Designing a minibinder against a chalcone isomerase domain-containing protein

The site on this Burkholderiales chalcone isomerase domain-containing protein posed a mixed chemical problem. Aromatic and aliphatic side chains on its strands and a loop lay beside a loop and helix rich in charged groups, so a binder faced both greasy and polar surfaces.

Target sequence: MKNIAAGARAVCATALFFLMNVGAQPAETGTPLPGMQLAGQGSLRFLGFEIYRARLWVSPGFQPEDYAAHPLALELAYRRDFTAQAIAQRSIEEMRRVGPFTAQQATRWQQALQAALPDVKAGDRLTGLYRPGAGTVFQLQGRTVGEVADPAFARLFFGIWLSPQTSEPGLRQSLLAARTPGQP

Starting 69-residue minibinder: SAEDDRAIDIILTLFIADSVPPEALGAIIDTTRRLIRSVRADPDGDPELESSLEQLLAYGQRLRREAAQ

Co-folded model of the target and the binder:
Amino acid sequence: MKNIAAGARAVCATALFFLMNVGAQPAETGTPLPGMQLAGQGSLRFLGFEIYRARLWVSPGFQPEDYAAHPLALELAYRRDFTAQAIAQRSIEEMRRVGPFTAQQATRWQQALQAALPDVKAGDRLTGLYRPGAGTVFQLQGRTVGEVADPAFARLFFGIWLSPQTSEPGLRQSLLAARTPGQP
Amino acid sequence: SAEDDRAIDIILTLFIADSVPPEALGAIIDTTRRLIRSVRADPDGDPELESSLEQLLAYGQRLRREAAQ
Repeated sequence: MKNIAAGARAVCATALFFLMNVGAQPAETGTPLPGMQLAGQGSLRFLGFEIYRARLWVSPGFQPEDYAAHPLALELAYRRDFTAQAIAQRSIEEMRRVGPFTAQQATRWQQALQAALPDVKAGDRLTGLYRPGAGTVFQLQGRTVGEVADPAFARLFFGIWLSPQTSEPGLRQSLLAARTPGQP
Repeated sequence: SAEDDRAIDIILTLFIADSVPPEALGAIIDTTRRLIRSVRADPDGDPELESSLEQLLAYGQRLRREAAQ
């Protein structure tokens, strides 16, 4: 009973990926970390409705099995409106698939993430910039709008998309397509 | 239509944020059924939208069954 509802909601919540149109352009400033390369892109759907398109930008030396050891940027081009509160609440729930954390950490991280995020509207590009050991910076259309300076949070947060435990393994595969070509 | 698109966005946002008051599930289901009828009646209706609305309906019906248990 709870597993069926939880599974559907969890799939909804990771509800987080895809982009097709802009292409990988090294000189583009939408992802402000120069020298990064497009690792892949994908679209997230919930019940057939596209929620956003995602692009993953990685640094040289990136390894998918150890994603948290390397700088990266994840750009989400939203197709629907969401409040910062909704994004934060769902992100914390999805992080539990990635690894354990205490109830105190969950409360603190949800509050910090909600404060760091904007509300998003259809057409917005929200980018998470990850720097190992430092945390996550959030940008809206390339402008910094918030930060959660907590490395433990950031590892779990990007694990929503990049961990083998993600609720969206097909999307993870699409985001990592340049690193694992031909993977079954 | 613009009104139908807005209704879909509201329902999706509520489902994704897990913010559906249980007393609202009936109205959401009724609205989704109306949207399905509207797409079916439209000569230019999008079959992919119809299929997606059917999935949305099934999701809402499942939530209502679970709330009743």

All structures and binding effects described here were computed predictions, not measurements. Each candidate was made from, and compared with, the best design so far.

The first candidate was D9K/D18G. Binder Asp9, in helix 1, formed a salt bridge with target Arg80, while binder Asp18, in a loop, grazed target Gln89 and Arg90. With these mutations, the binder was expected to bind far less tightly. No reliable pose emerged. Lysine may have turned attraction to Arg80 into repulsion, and glycine may have loosened the loop.

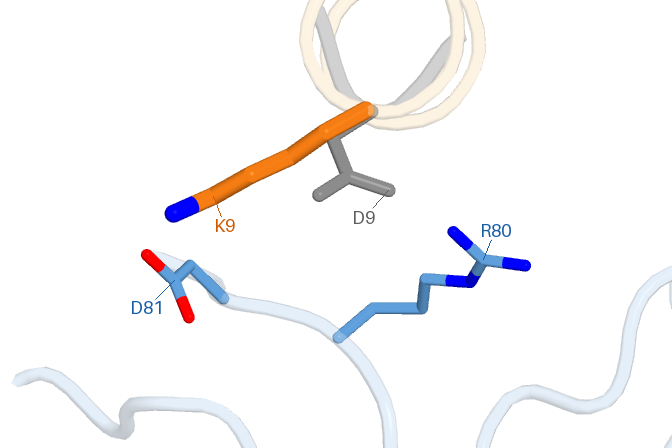
D9K laid onto the earlier pose near target Arg80 and Asp81, with the old side chain gray, the new one orange and target residues blue. Here and below, any dashes link polar atoms that lie close in one sampled model; the text counts only contacts that most of the models share.

I8W/T13Y changed binder Ile8, which touched target Phe49, and binder Thr13, which hydrogen-bonded to the backbone of target Asp81. Binding was likely to be poorer. The tryptophan reached target Phe49, Glu50, Ile51 and Arg80, but the tyrosine found no steady partner. The binder shifted, losing its Arg80 salt bridge and the packing of its Leu12 against target Phe46 and Phe49. The added bulk apparently displaced useful contacts.

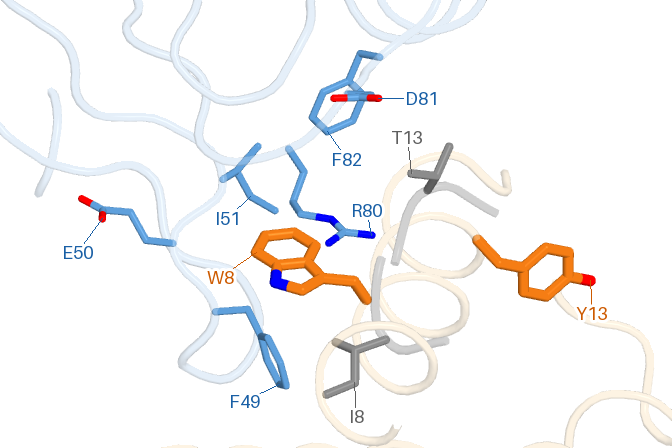
I8W/T13Y with target Phe49, Glu50, Ile51, Arg80, Asp81 and Phe82.

L12I/S52M altered binder Leu12, which lay against target Phe46, Phe49 and Arg80, and binder Ser52, in helix 3, which met target Gly48 and Phe49. The pair was predicted to roughly match the starting design and was not kept. Isoleucine lost Phe46, while methionine retained serine's partners. Both could have been nearly neutral, or their effects could have cancelled.

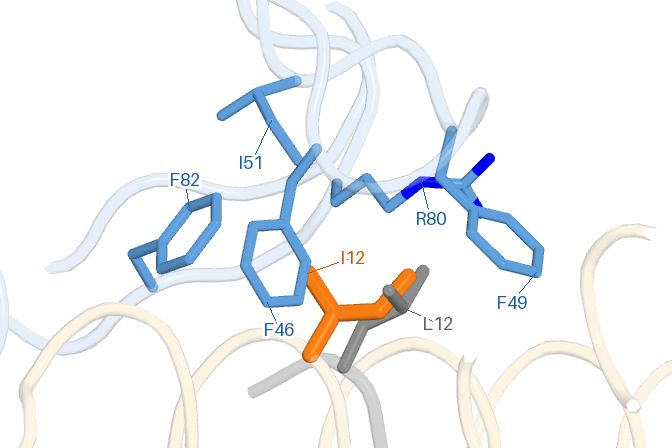
L12I among target Phe46, Phe49, Ile51, Arg80 and Phe82.

L12D/Y59F replaced the same leucine and binder Tyr59, which rested on target Phe46 and Leu47. Computationally, this candidate compared very unfavorably with the starting design. Its placement was uncertain. The cost of burying a carboxylate between aromatic rings was a plausible cause, although the loss of the tyrosine hydroxyl was not tested separately.

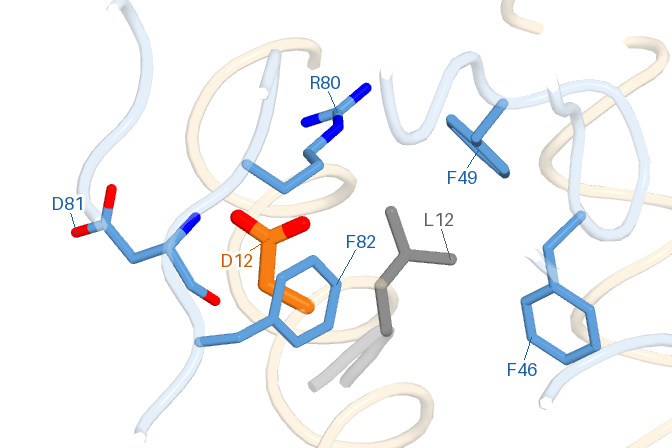
L12D laid onto the earlier pose, near target Phe46, Phe49 and Arg80.

F15V/S52I changed binder Phe15, which touched target Phe46, and binder Ser52, next to target Gly48 and Phe49. The modelled interface was far worse, with no dependable pose. Valine may have been too short to replace the ring, and both new side chains were beta-branched, a shape that helices often accommodate poorly.

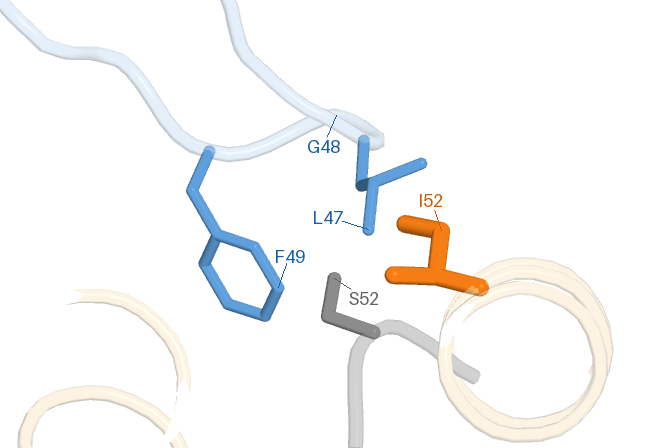
S52I beside target Leu47, Gly48 and Phe49.

I8M/Q55M put methionines in place of binder Ile8 and Gln55, which contacted target Phe49 and Leu47 respectively. The prediction for this variant was much weaker binding. It could not be placed with confidence, so no contacts were available to explain the result.

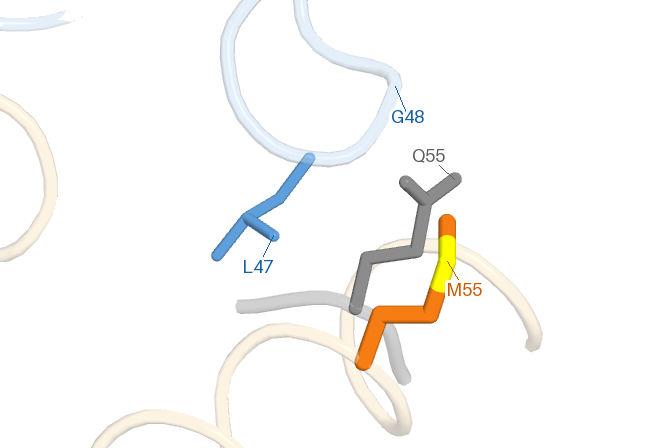
Q55M beside target Leu47 and Gly48.

I16W/S52M changed binder Ile16, which sat against target Phe46, Ile51 and Phe82, and binder Ser52, by target Gly48 and Phe49. With this pair, the binder was expected to bind more tightly, and it became the best design so far. Tryptophan kept the old contacts, including a backbone hydrogen bond to target Arg90, and added packing against target Ile87 and Arg90. Methionine kept serine's neighbors, and binder Thr13 lost its hydrogen bond. The large indole probably filled the hydrophobic patch better, though methionine may have contributed.

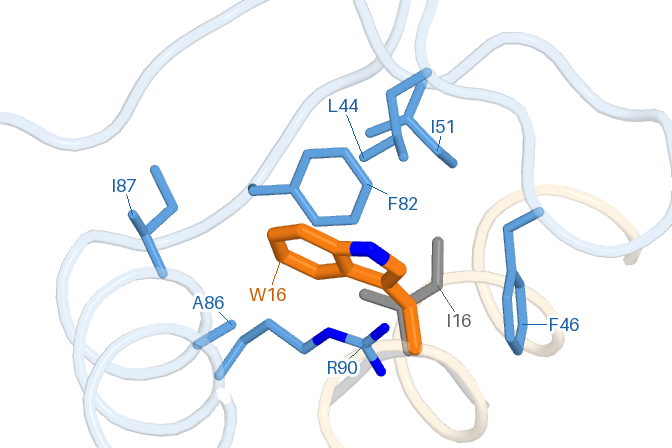
I16W among target Leu44, Phe46, Ile51, Phe82, Ile87 and Arg90.

F15R/W16Y replaced binder Phe15, on target Phe46, and the newly installed Trp16 in the hydrophobic patch. Binding was likely to be far poorer. No trustworthy complex formed in the model. A charge beside Phe46 and a smaller, more polar ring in the patch could each have weakened the packing.

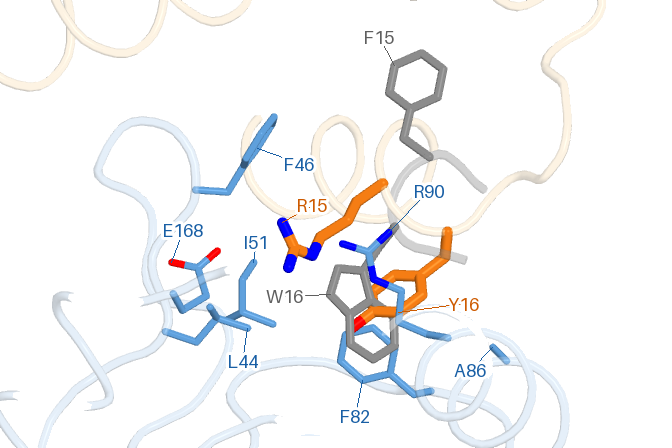
F15R/W16Y with target Leu44, Phe46, Ile51, Phe82 and Arg90.

W16L/D18K changed that tryptophan and binder Asp18, which now lay near the like charge of target Glu93. The pair was predicted to underperform the best design so far. Leucine retained target Phe46, Ile51 and Phe82 but lost Ile87 and Arg90, while lysine landed near that arginine. The candidate seemingly gave up packing and traded one repulsion for another.

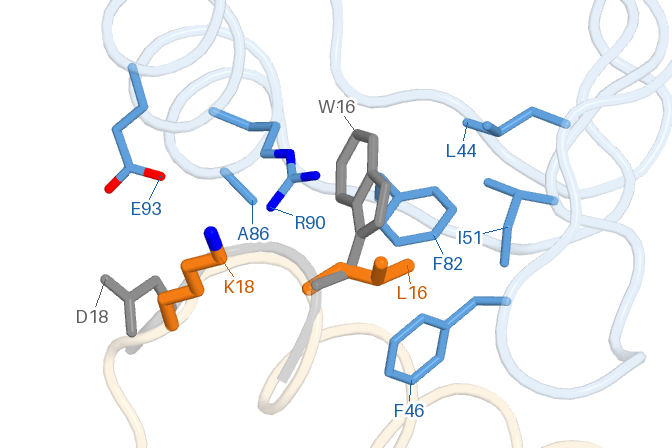
W16L/D18K with target Phe46, Ile51, Phe82, Arg90 and Glu93.

I8Y/Y59V altered binder Ile8, on target Phe49, and binder Tyr59, which had started out against target Phe46 and Leu47. Computationally, this binder bound much less favorably, and its pose was unresolved. Crowding at position 8, as suspected with tryptophan, or lost reach at position 59 might have been responsible.

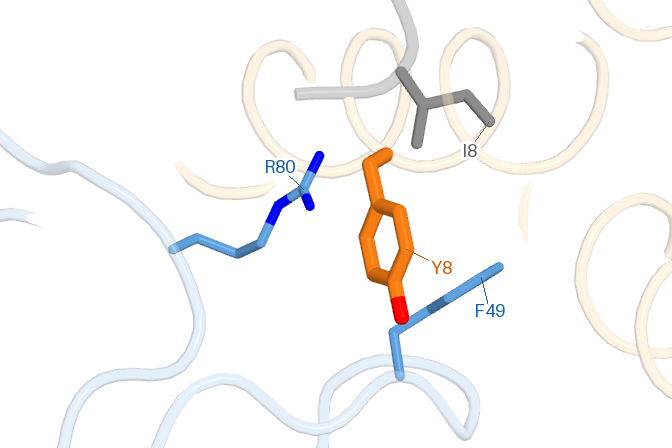
I8Y beside target Phe49 and Arg80.

T13D/D18Y changed binder Thr13, now touching target Phe82, and binder Asp18, near target Glu93. The interface was predicted to be better, and both mutations were carried forward with I16W/S52M. The new aspartate hydrogen-bonded to the backbone and side chain of target Thr83. The tyrosine lay against target Arg90, Glu93 and Glu94, hydrogen-bonding to Arg90 and Glu94. A shift in pose also brought binder Leu12, Trp16 and Ala17 against target Phe82, Ala86 and Gln89 respectively. New hydrogen bonds and relief of repulsion probably both helped, but neither mutation was tested alone.

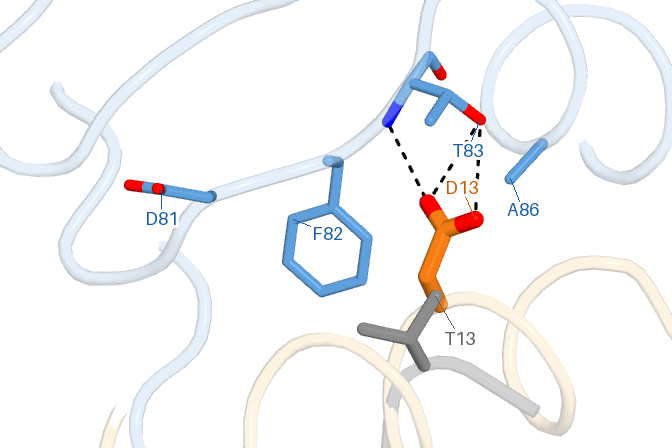
T13D with target Asp81, Phe82, Thr83 and Ala86.

L49H/M52G replaced binder Leu49 and Met52, both on target Phe49, with the methionine also touching target Gly48. Binding was likely to be much poorer. Both new residues only brushed the target, the pose moved, and binder Leu12 lost target Phe46. This suggested that nonpolar cover from helix 3 helped hold helix 1 in place.

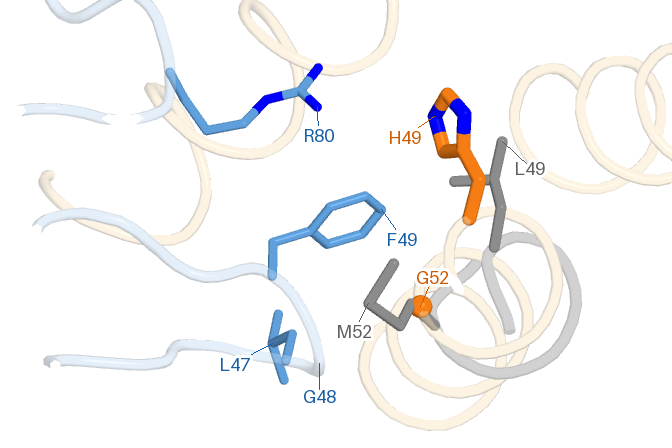
L49H/M52G with target Leu47, Gly48, Phe49 and Arg80.

I8E/D13S changed binder Ile8, on target Phe49, and binder Asp13, hydrogen-bonded to target Thr83. The pair was predicted to fall far short of the best design so far. In a shifted pose, glutamate made no lasting contact and serine touched only target Phe82. Losing both a hydrophobic contact and the Thr83 bonds was the likely reason.

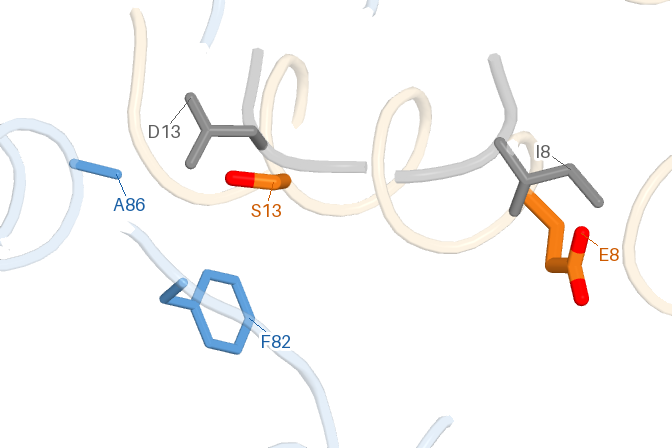
I8E/D13S near target Phe82 and Ala86, with the old binder laid onto the new pose.

D13A/Y59R replaced the same aspartate and binder Tyr59, now resting on target Leu47 alone. Computationally, this candidate bound far less favorably. Arginine still reached Leu47, but alanine met only target Phe82, and the binder moved so that its Leu12 lost target Phe46 and Phe82. The missing Thr83 bonds were again implicated, though arginine could have added to the cost.

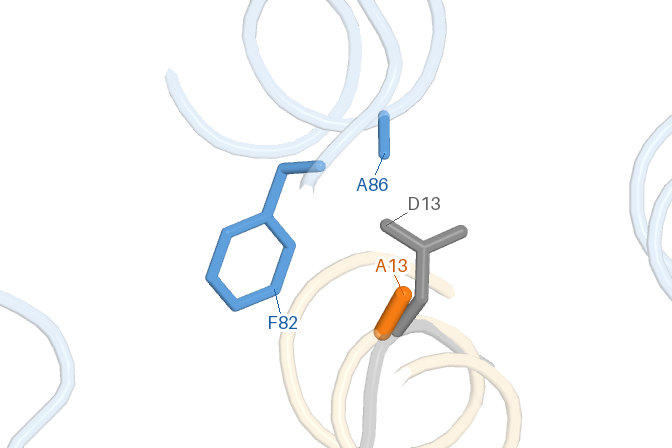
D13A near target Phe82 and Ala86, with the old binder laid onto the new pose.

L12I/W16F changed binder Leu12, against target Phe46, Phe49, Arg80 and Phe82, and binder Trp16, which now spanned target Leu44, Phe46, Ile51, Tyr52, Phe82, Ala86 and Arg90. The modelled interface was much worse. Isoleucine lost Phe46 and Phe82, phenylalanine lost Tyr52 and Ala86, and the altered pose broke the bonds to target Thr83. Since L12I had been tolerated alongside S52M, the smaller ring was the stronger suspect, although the surrounding design had changed.

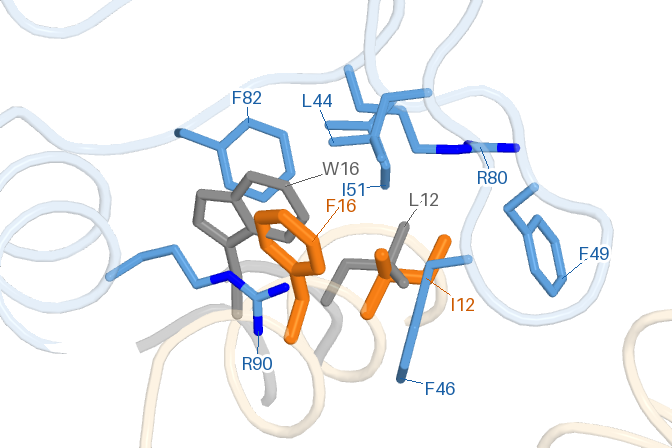
L12I/W16F among target Phe46, Phe49, Ile51, Arg80, Phe82 and Arg90.

F15Y/L56G altered binder Phe15 and Leu56, which lay against target Phe46 and Phe49 respectively. This variant was predicted to bind far worse, and no convincing pose was found. Glycine probably removed packing and destabilized helix 3, while the effect of the added hydroxyl remained unknown.

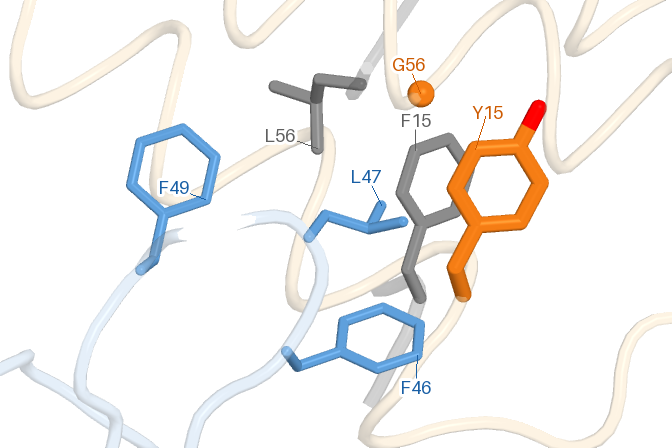
F15Y/L56G with target Phe46, Leu47 and Phe49.

Y18R/M52Y changed binder Tyr18, against target Arg90, Glu93 and Glu94, and binder Met52, against target Gly48 and Phe49. With these mutations, the binder was expected to bind about as tightly, and they were not kept. Arginine formed a salt bridge with Glu93 but sat near Arg90, the new tyrosine kept methionine's partners, and binder Trp16 lost target Ile51. The salt bridge may have offset the repulsion and lost hydrogen bonds.

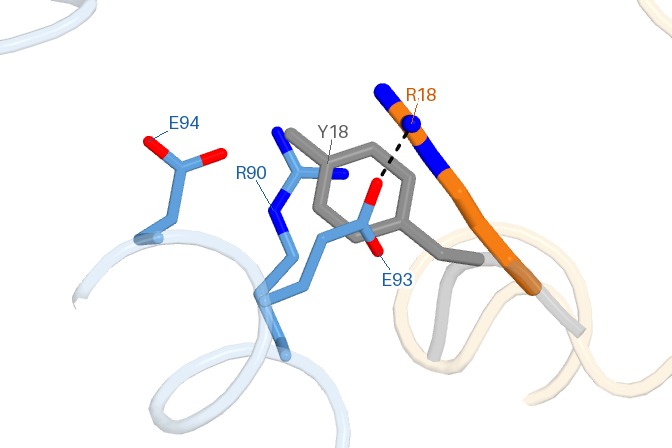
Y18R beside target Arg90, Glu93 and Glu94.

W16E/Y18Q replaced binder Trp16, in the hydrophobic patch, and binder Tyr18, on the target's charged helix. Binding was likely to be far poorer. In a shifted pose, glutamate formed a salt bridge with target Arg90 but lost target Leu44, Phe46, Ile51 and Tyr52, while glutamine touched only Arg90. An ion pair apparently could not replace broad aromatic packing.

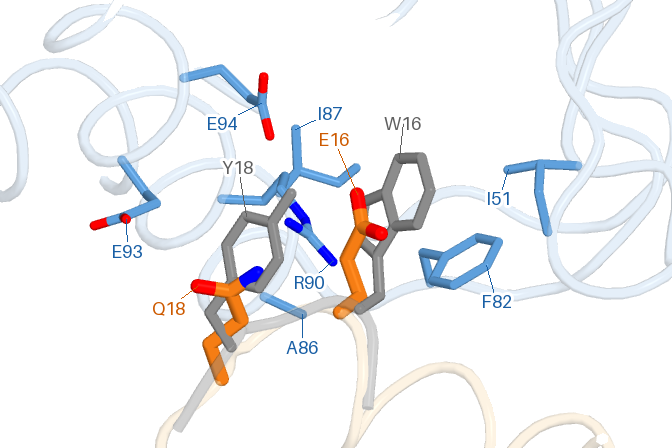
W16E/Y18Q with target Ile51, Phe82, Ala86, Arg90, Glu93 and Glu94.

The best design overall carried T13D/I16W/D18Y/S52M. Its interface was modelled with confidence, and it was predicted to bind far better than the starting design.

Final sequence: SAEDDRAIDIILDLFWAYSVPPEALGAIIDTTRRLIRSVRADPDGDPELESMLEQLLAYGQRLRREAAQ

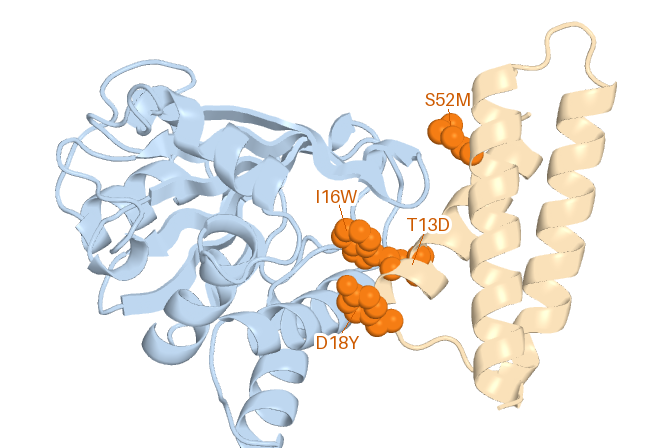
The final complex, with the target pale blue, the binder pale orange and the T13D/I16W/D18Y/S52M side chains as orange spheres.

The predictions favored a hydrophobic center with matched polar groups at its edge. On binder helix 1, that meant tryptophan at position 16 to span the patch around target Phe46, Ile51 and Phe82, supported by Ile8, Leu12 and Phe15. On helix 3, binder Leu49, Met52 and Leu56 covered target Phe49, with tyrosine apparently acceptable at position 52, while binder Gln55 and Tyr59 met target Leu47.

At the edge, the models favored binder Asp9 opposite target Arg80, binder Asp13 accepting hydrogen bonds from target Thr83, and tyrosine, or possibly arginine, at position 18 to reach the target's charged helix. They disfavored candidates with charges in the hydrophobic center, smaller residues at position 16, large rings at position 8, glycine in helix 3, or serine or alanine in place of Asp13. Because mutations always came in pairs, these single-position preferences remained inferences.